Target, a polynucleotide kinase (PNKP) phosphatase domain-containing protein from Enterobacterales: MQKAIIFDLDGTLANIESRRAYLTNNPKDWEGFFQGIIHDKPNQPVITLYKIIANDKDHKMIIVSGRPDKYKNESIAWLKKHGISYDFLYMRKHGDRRADYLIKREILNGIIAEGIEVTLTIDDRNSVVQMWREHGITCLQCADGDF

Starting binder, a nanobody: QVQLQESGGGLVQAGGSLRLSCAASGSSFIIYLMGWYRQAPGKEREFVAGIGIFGTTYYADSVKGRFTISRDNAKNTVYLQMNSLKPEDTAVYYCAVATVVSVRRSLFSESSLDYWGQGTQVTVSS

Predicted complex (target, then binder):
């Protein structure tokens, strides 16, 4: 059976602290928040773990992100800038306003349907961490993620 | 709503090749499964080949080694490269996709597919 490991992007591989100021506006400036993607600092401890695991040729490396796919090119550029190779990158369809855990659960169901075993996930957001664990998948929560 | 447009069918001599394409269009969808089915006159429609969003491929025994399925996720397009064609491959070929995956159904059973194309004729002359 093909095995895979799933990493989240925002708050996991990428440090989004510089972009949080856009979300303190009223109304929130989501456009500014996502346009700042290319300038995110790397979360180096998580990227180090990612790269060590990626040398394990037995696992597909899957990145699953709640970012709208209209920012896919910026996300790909950021990943390339920081030397992060992946087998698959999956993002929220632009205009899909469902909670992150629902988006990621849908993608997980697609992975399972192809007979791929997800052995480990790395994520930060509480609701998503709970969703992974409810599916019986070990999840390493890399930071506080009450948002 | 997803709309499917097949292309690439036609008439070819036995031993020849054809490449079928199917482009999916529509608003706000993820296509988890893409597949090809065929129906010869007087026969039930049958599974030919399928591909998941993560690249896993599936083939009917009758086409293994001769047909290759691939997909371009950026274009929402699935391709079927058909080599070493035989008269028995003559059929209307249908593209079908799933935008929802259910654990209660076989992966490429017809009931698992949400949207179907109109079909393209492939005729292999002896």

The site centres on a target helix running through E106 to E114, with the loop after it and a neighbouring strand bearing Y90. From the binder's CDR2, F54 reaches among target I62, F88, G110, I111, E114 and I116, while I53, F54 and T56 hydrogen-bond to E114. Binder Y32, in CDR1, meets target E106 and G110.

All structures and binding effects described here are computed, not measured. Residues are numbered sequentially along each chain, without an antibody numbering scheme, and every swap is in the binder.

## Candidate 1: positions 53 and 99

When I53T and T99I are introduced into the starting design, predicted binding is greatly weakened. Binder I53 lies against target Y90, while T99, in CDR3, only grazes target E106. The variant has no reliable placement on the target. Losing a hydrophobic partner for Y90 could be responsible, but the swaps cannot be separated.

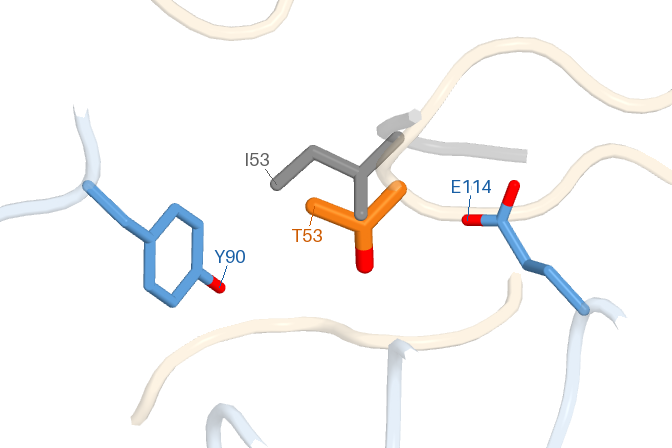
I53T beside target Y90 and E114, with the old side chain gray, the new one orange and target residues blue, as in all the close-ups. These views use one predicted model apiece and draw its polar contacts as dashes; the text goes by what most predictions agree on, which may be fewer bonds.

## Candidate 2: positions 32 and 101

If Y32I and V101L are made, the binder is expected to bind far worse. Isoleucine lacks both the ring that binder Y32 rests on the helix and its capacity to hydrogen-bond to target E106. Leucine lengthens a CDR3 side chain that just brushes target N109 and A113. No dependable complex emerges, and either swap could be the cause.

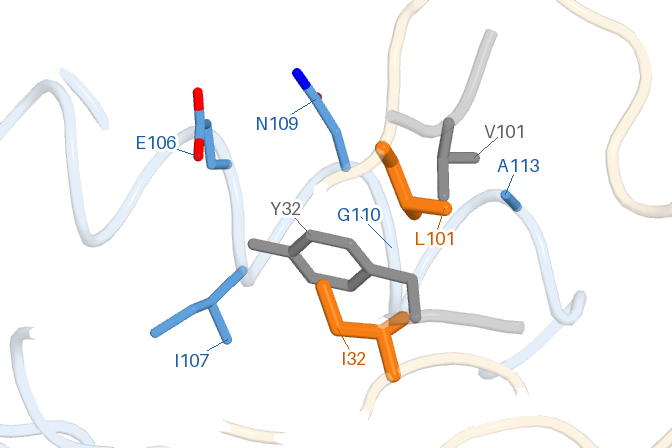
Y32I and V101L with target E106, I107, N109, G110 and A113.

## Candidate 3: positions 56 and 101

So, the T56S and V101Y variant versus the starting design: the variant is predicted to bind much more weakly. Binder T56 both touches and hydrogen-bonds to target E114; serine keeps the hydroxyl but gives up the methyl. Tyrosine at 101 adds considerable bulk beside the helix. The variant's position is uncertain, as is each swap's share of the loss.

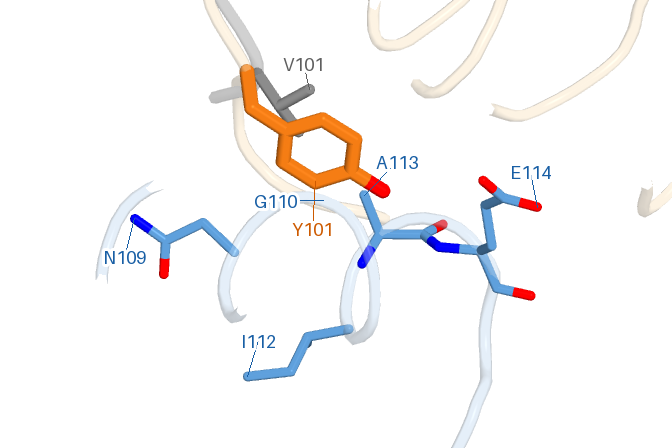
V101Y, overlaid on the earlier design's pose, near target N109, I112 and A113.

## Candidate 4: position 32

I'd call Y32N a heavy loser for predicted binding. Asparagine can form hydrogen bonds, but it is much shorter than tyrosine and has no broad face to lay over target E106 and G110. This single swap leaves the binder without a settled pose, suggesting that polarity alone cannot replace the ring.

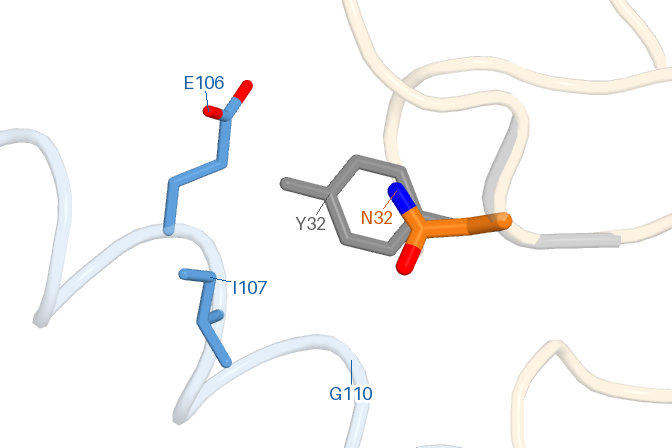
Y32N, overlaid on the earlier design's pose, near target E106, I107 and G110.

## Candidate 5: position 54

When F54M is introduced, modelled binding falls sharply. Binder F54 sits in a largely hydrophobic cluster that includes target I62, F88, I111 and I116. Methionine is also hydrophobic, yet it yields no convincing complex. A flat, rigid ring probably matters here in a way that a flexible chain cannot imitate.

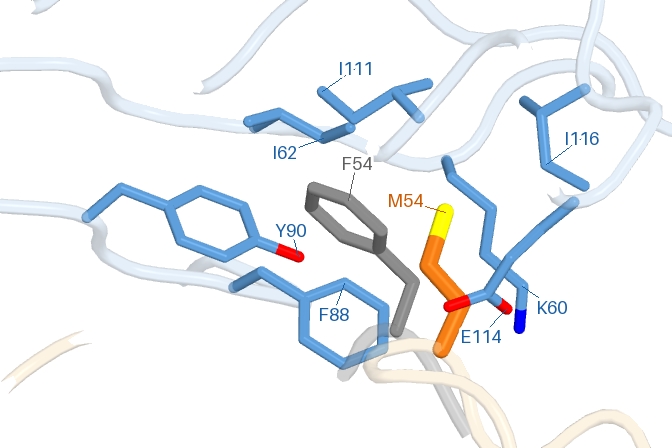
F54M among target I62, F88, Y90, I111, E114 and I116.

## Candidate 6: position 101

If V101W is made, the binder is predicted to bind far worse. The light contact of binder V101 with target N109 and A113 might suggest room to grow, but the tryptophan variant cannot be placed with confidence. The space beside the helix is probably too shallow for so large a side chain. None of the swaps up to here is kept.

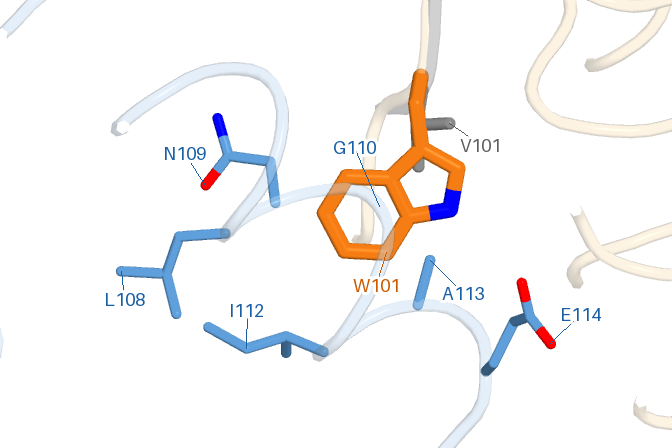
V101W, overlaid on the earlier design's pose, beside target N109, I112 and A113.

## Candidate 7: position 54

So, the F54Y variant versus the starting design: the variant is predicted to bind much more tightly, and it becomes the best design so far. The pose shifts. Binder Y54 keeps target G110, I111 and the backbone hydrogen bond to E114, but leaves I62, F88 and I116 and meets Y90. The hydroxyl makes no identified hydrogen bond; it may instead steer the ring away from the hydrophobic cluster.

CDR1 moves too. Binder I30 trades target K93 for E106, binder Y32 gives up E106, hydrogen bond included, for N109, and binder L33 gains target A113. The benefit may belong to this whole rearrangement along the helix.

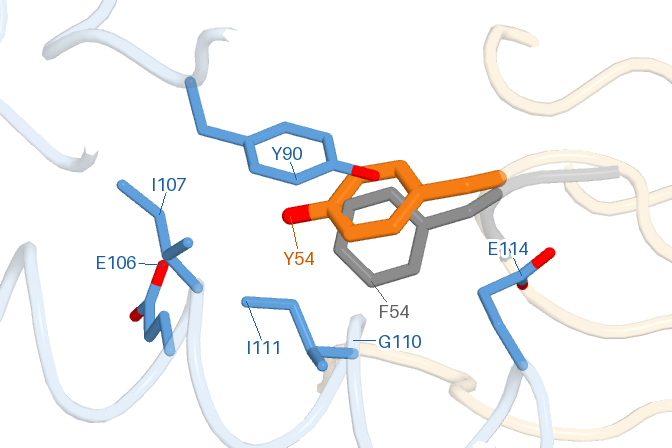
F54Y, with the old binder overlaid on the new pose, near target Y90, G110, I111 and E114.

## Candidate 8: position 52

I'd call G52Y a clear loser, with a large predicted drop from the best design so far. Binder G52 skims target A113 and E114, right beside the CDR2 residues that hydrogen-bond to the target. With tyrosine there, no trustworthy pose is found. Glycine's lack of a side chain likely lets the loop approach this closely.

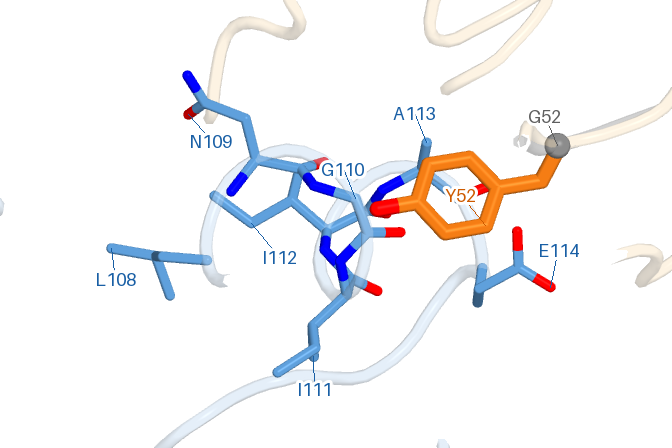
G52Y, overlaid on the earlier design's pose, against the target stretch from L108 to E114.

## Candidate 9: positions 53 and 54

When I53L and Y54I are introduced into the best design so far, predicted binding is severely weakened. Binder I53 now rests on target G110, and Y54 spans target Y90, G110, I111 and E114. The variant finds no well-defined placement. Both residues change, but removal of the ring is the stronger suspect, given the result with methionine.

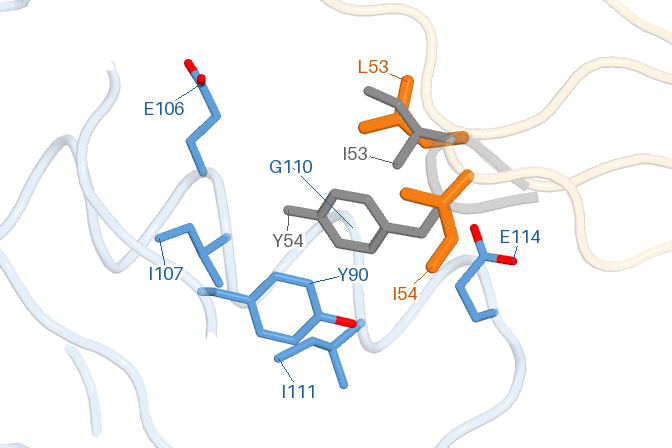
Y54I and I53L with target Y90, G110, I111 and E114.

## Candidate 10: positions 53 and 58

If I53L and Y58F are made, the binder is expected to bind better, and both swaps are carried forward. Binder L53 keeps isoleucine's contact with target G110 and its backbone hydrogen bond to E114. In CDR2, binder Y58 hydrogen-bonds to the backbone of target A113, E114 and G115, whereas F58 simply leans on E114.

These contacts do not readily explain the gain, and neither swap can take the credit alone. Leucine is evidently acceptable at 53, however, which points further to Y54I as the trouble in candidate 9.

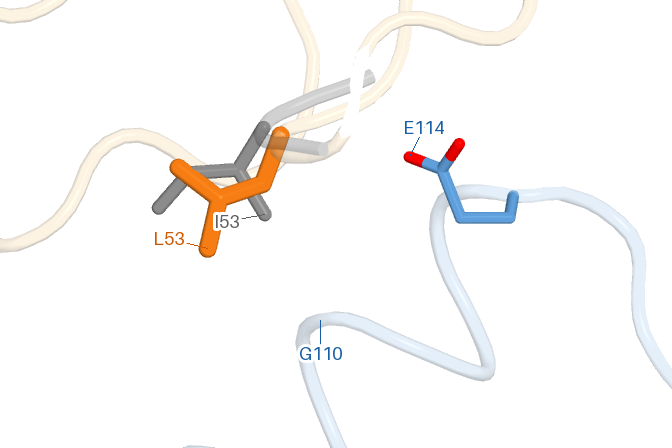
I53L beside target G110 and E114.

## Candidate 11: positions 54 and 102

So, the Y54R and S102M variant versus the best design so far: the variant is predicted to bind far more weakly. Binder R54 retains target Y90 and E114 but loses G110 and I111, and no salt bridge to E114 appears. Binder L53 also leaves G110, F58 slips from target E114 to G115, and binder V103 picks up target H135 and I137.

Binder position 102 only brushes target I112 with either side chain. The loss of ring contact with the helix is therefore the likelier cause, though it is not isolated.

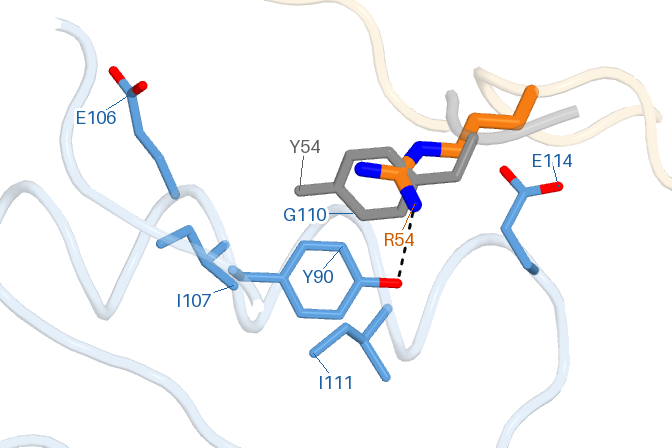
Y54R near target Y90, G110, I111 and E114.

## Candidate 12: positions 32 and 58

I'd call Y32F with F58K a loser for predicted binding. Binder F32 covers target N109 and G110 just as tyrosine does. Binder K58, despite a charge complementary to target E114, makes no lasting contact. The visible loss is at 58, although a cost from removing the hydroxyl at 32 cannot be excluded.

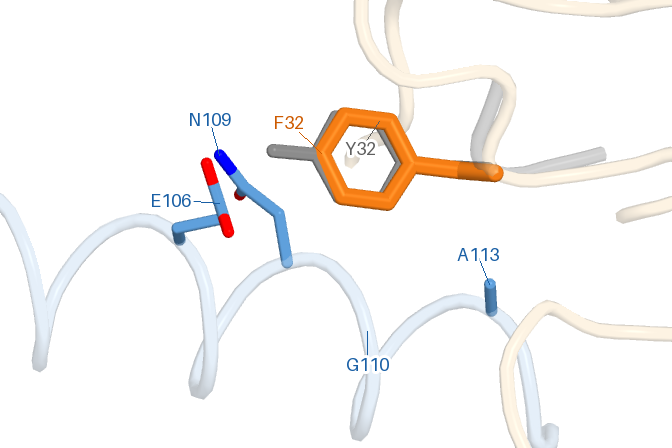
Y32F with target E106, N109, G110 and A113.

## Candidate 13: position 58

When F58G is introduced into the best design so far, predicted binding is weakened. Glycine removes the ring that leans on target E114 and puts no contact in its place. Made alone, this swap supports a real role for binder F58, probably in covering the nonpolar stem of the glutamate.

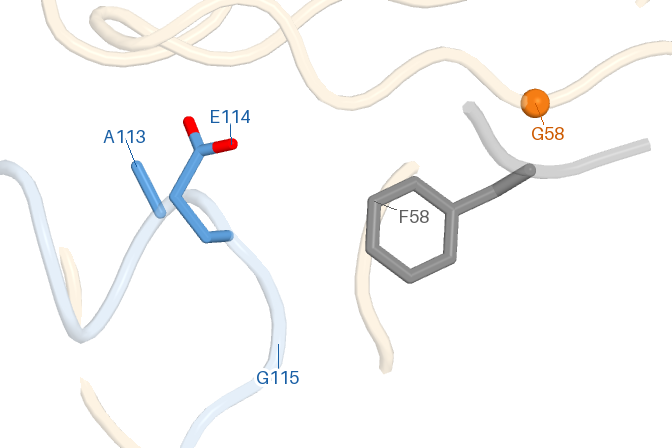
F58G near target A113, E114 and G115.

## Candidate 14: position 101

If V101A is made, the binder is expected to bind far worse. In the current pose, binder V101 sits against target N109 and I112. Alanine keeps N109 but no longer reaches I112, so the lost hydrophobic contact likely matters. With the tryptophan result from the starting design, this suggests a narrow size preference.

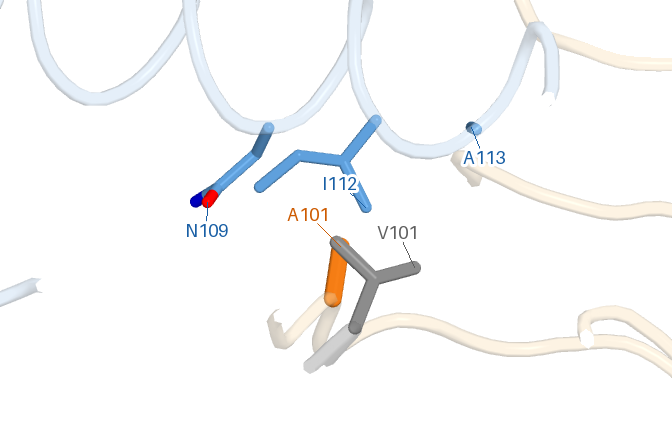
V101A beside target N109, I112 and A113.

## Candidate 15: position 103

So, the V103Y variant versus the best design so far: the variant is predicted to bind more tightly, and it is kept. Binder V103, in CDR3, touches target I112. Tyrosine preserves that contact, extends to target E117 and hydrogen-bonds to the backbone of target I116 and V118. It seems well matched to this spot, with a ring for the hydrophobic side chain and a hydroxyl for the loop beyond the helix.

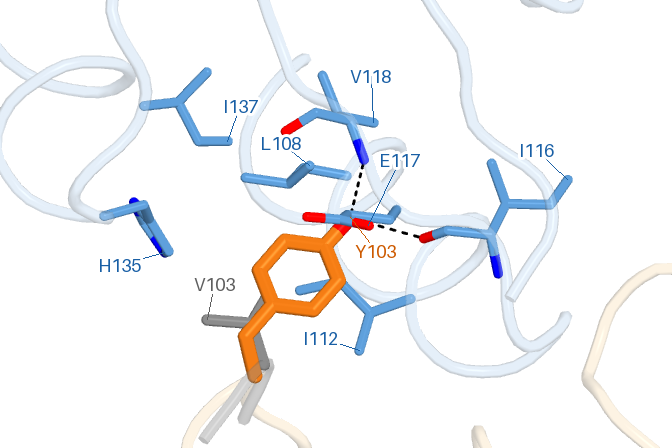
V103Y among target I112, I116, E117 and V118.

## Candidate 16: position 30

I'd call I30L neutral for predicted binding. Both side chains lie against target E106, so this CDR1 position appears indifferent to where the chain branches. Binder I30 stays.

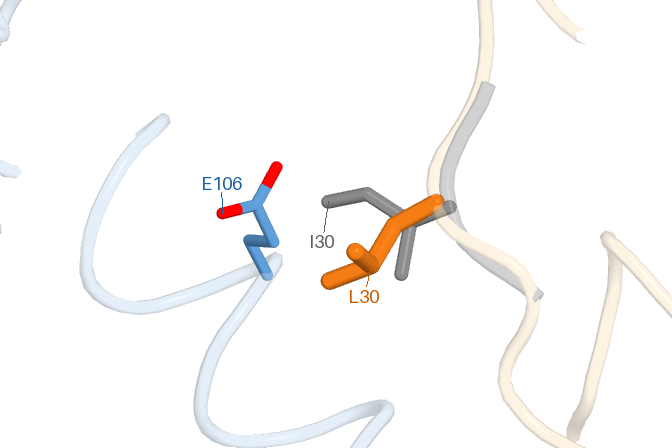
I30L beside target E106.

## Candidate 17: position 54

When Y54E is introduced into the best design so far, predicted binding is greatly weakened. Binder E54 keeps its contact and backbone hydrogen bond with target E114 but loses Y90, G110 and I111. Binder L53 and F58 also lose their side-chain contacts with target G110 and E114, respectively. Glutamate brings like charge near E114, but since uncharged methionine also fares badly, the missing ring is probably the common problem.

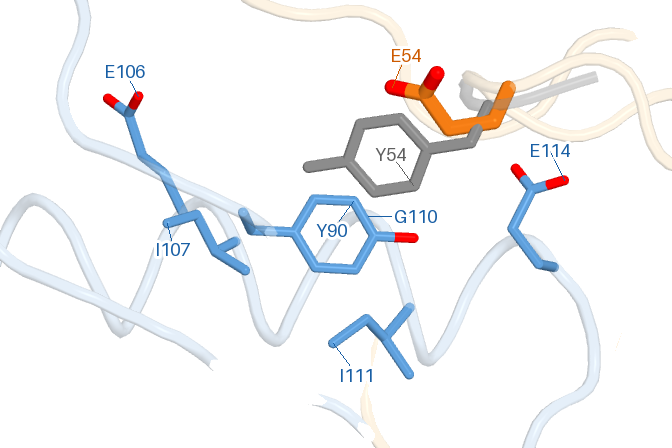
Y54E near target Y90, G110, I111 and E114.

## What the target favors

The overall best is candidate 15, which carries I53L, F54Y, Y58F and V103Y. It has a confidently modelled interface and is predicted to bind far better than the starting design.

Its sequence: QVQLQESGGGLVQAGGSLRLSCAASGSSFIIYLMGWYRQAPGKEREFVAGIGLYGTTFYADSVKGRFTISRDNAKNTVYLQMNSLKPEDTAVYYCAVATVVSYRRSLFSESSLDYWGQGTQVTVSS

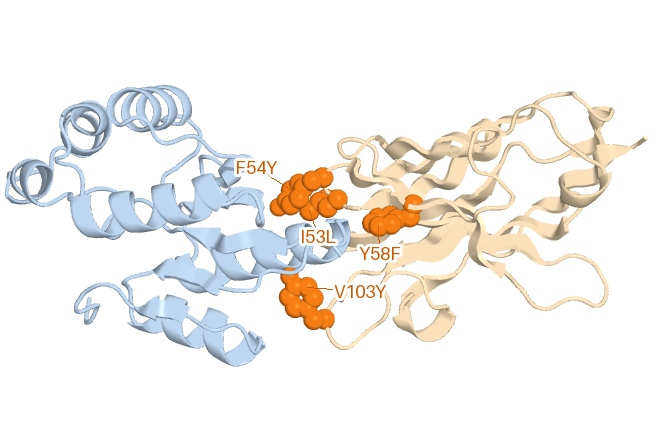
The whole final complex, with the target pale blue, the binder pale orange and the side chains that differ from the start as orange spheres.

The predictions favor a binder that lies close along the target helix and holds E114 through hydrogen bonds from the backbone of binder residues 53 to 56 and the side chain of T56. Binder position 54 is central: it needs an aromatic ring, preferably tyrosine, against target Y90, G110 and I111. Leucine or isoleucine suits 53, glycine leaves room at 52, and a ring at 58 covers target E114.

In CDR1, the predictions favor a ring at 32 over target N109 and G110, with L33 against target A113, and they accept isoleucine or leucine at 30. In CDR3, they favor valine at 101 against target N109 and I112, and tyrosine at 103 to reach the backbone of the target loop.

They argue against bulk at 52, a much larger or smaller residue at 101, and stripping the rings from 32, 54 or 58. Neither candidate that places a positive charge near target E114 is predicted to help; this site appears to reward close shape matching and backbone hydrogen bonds.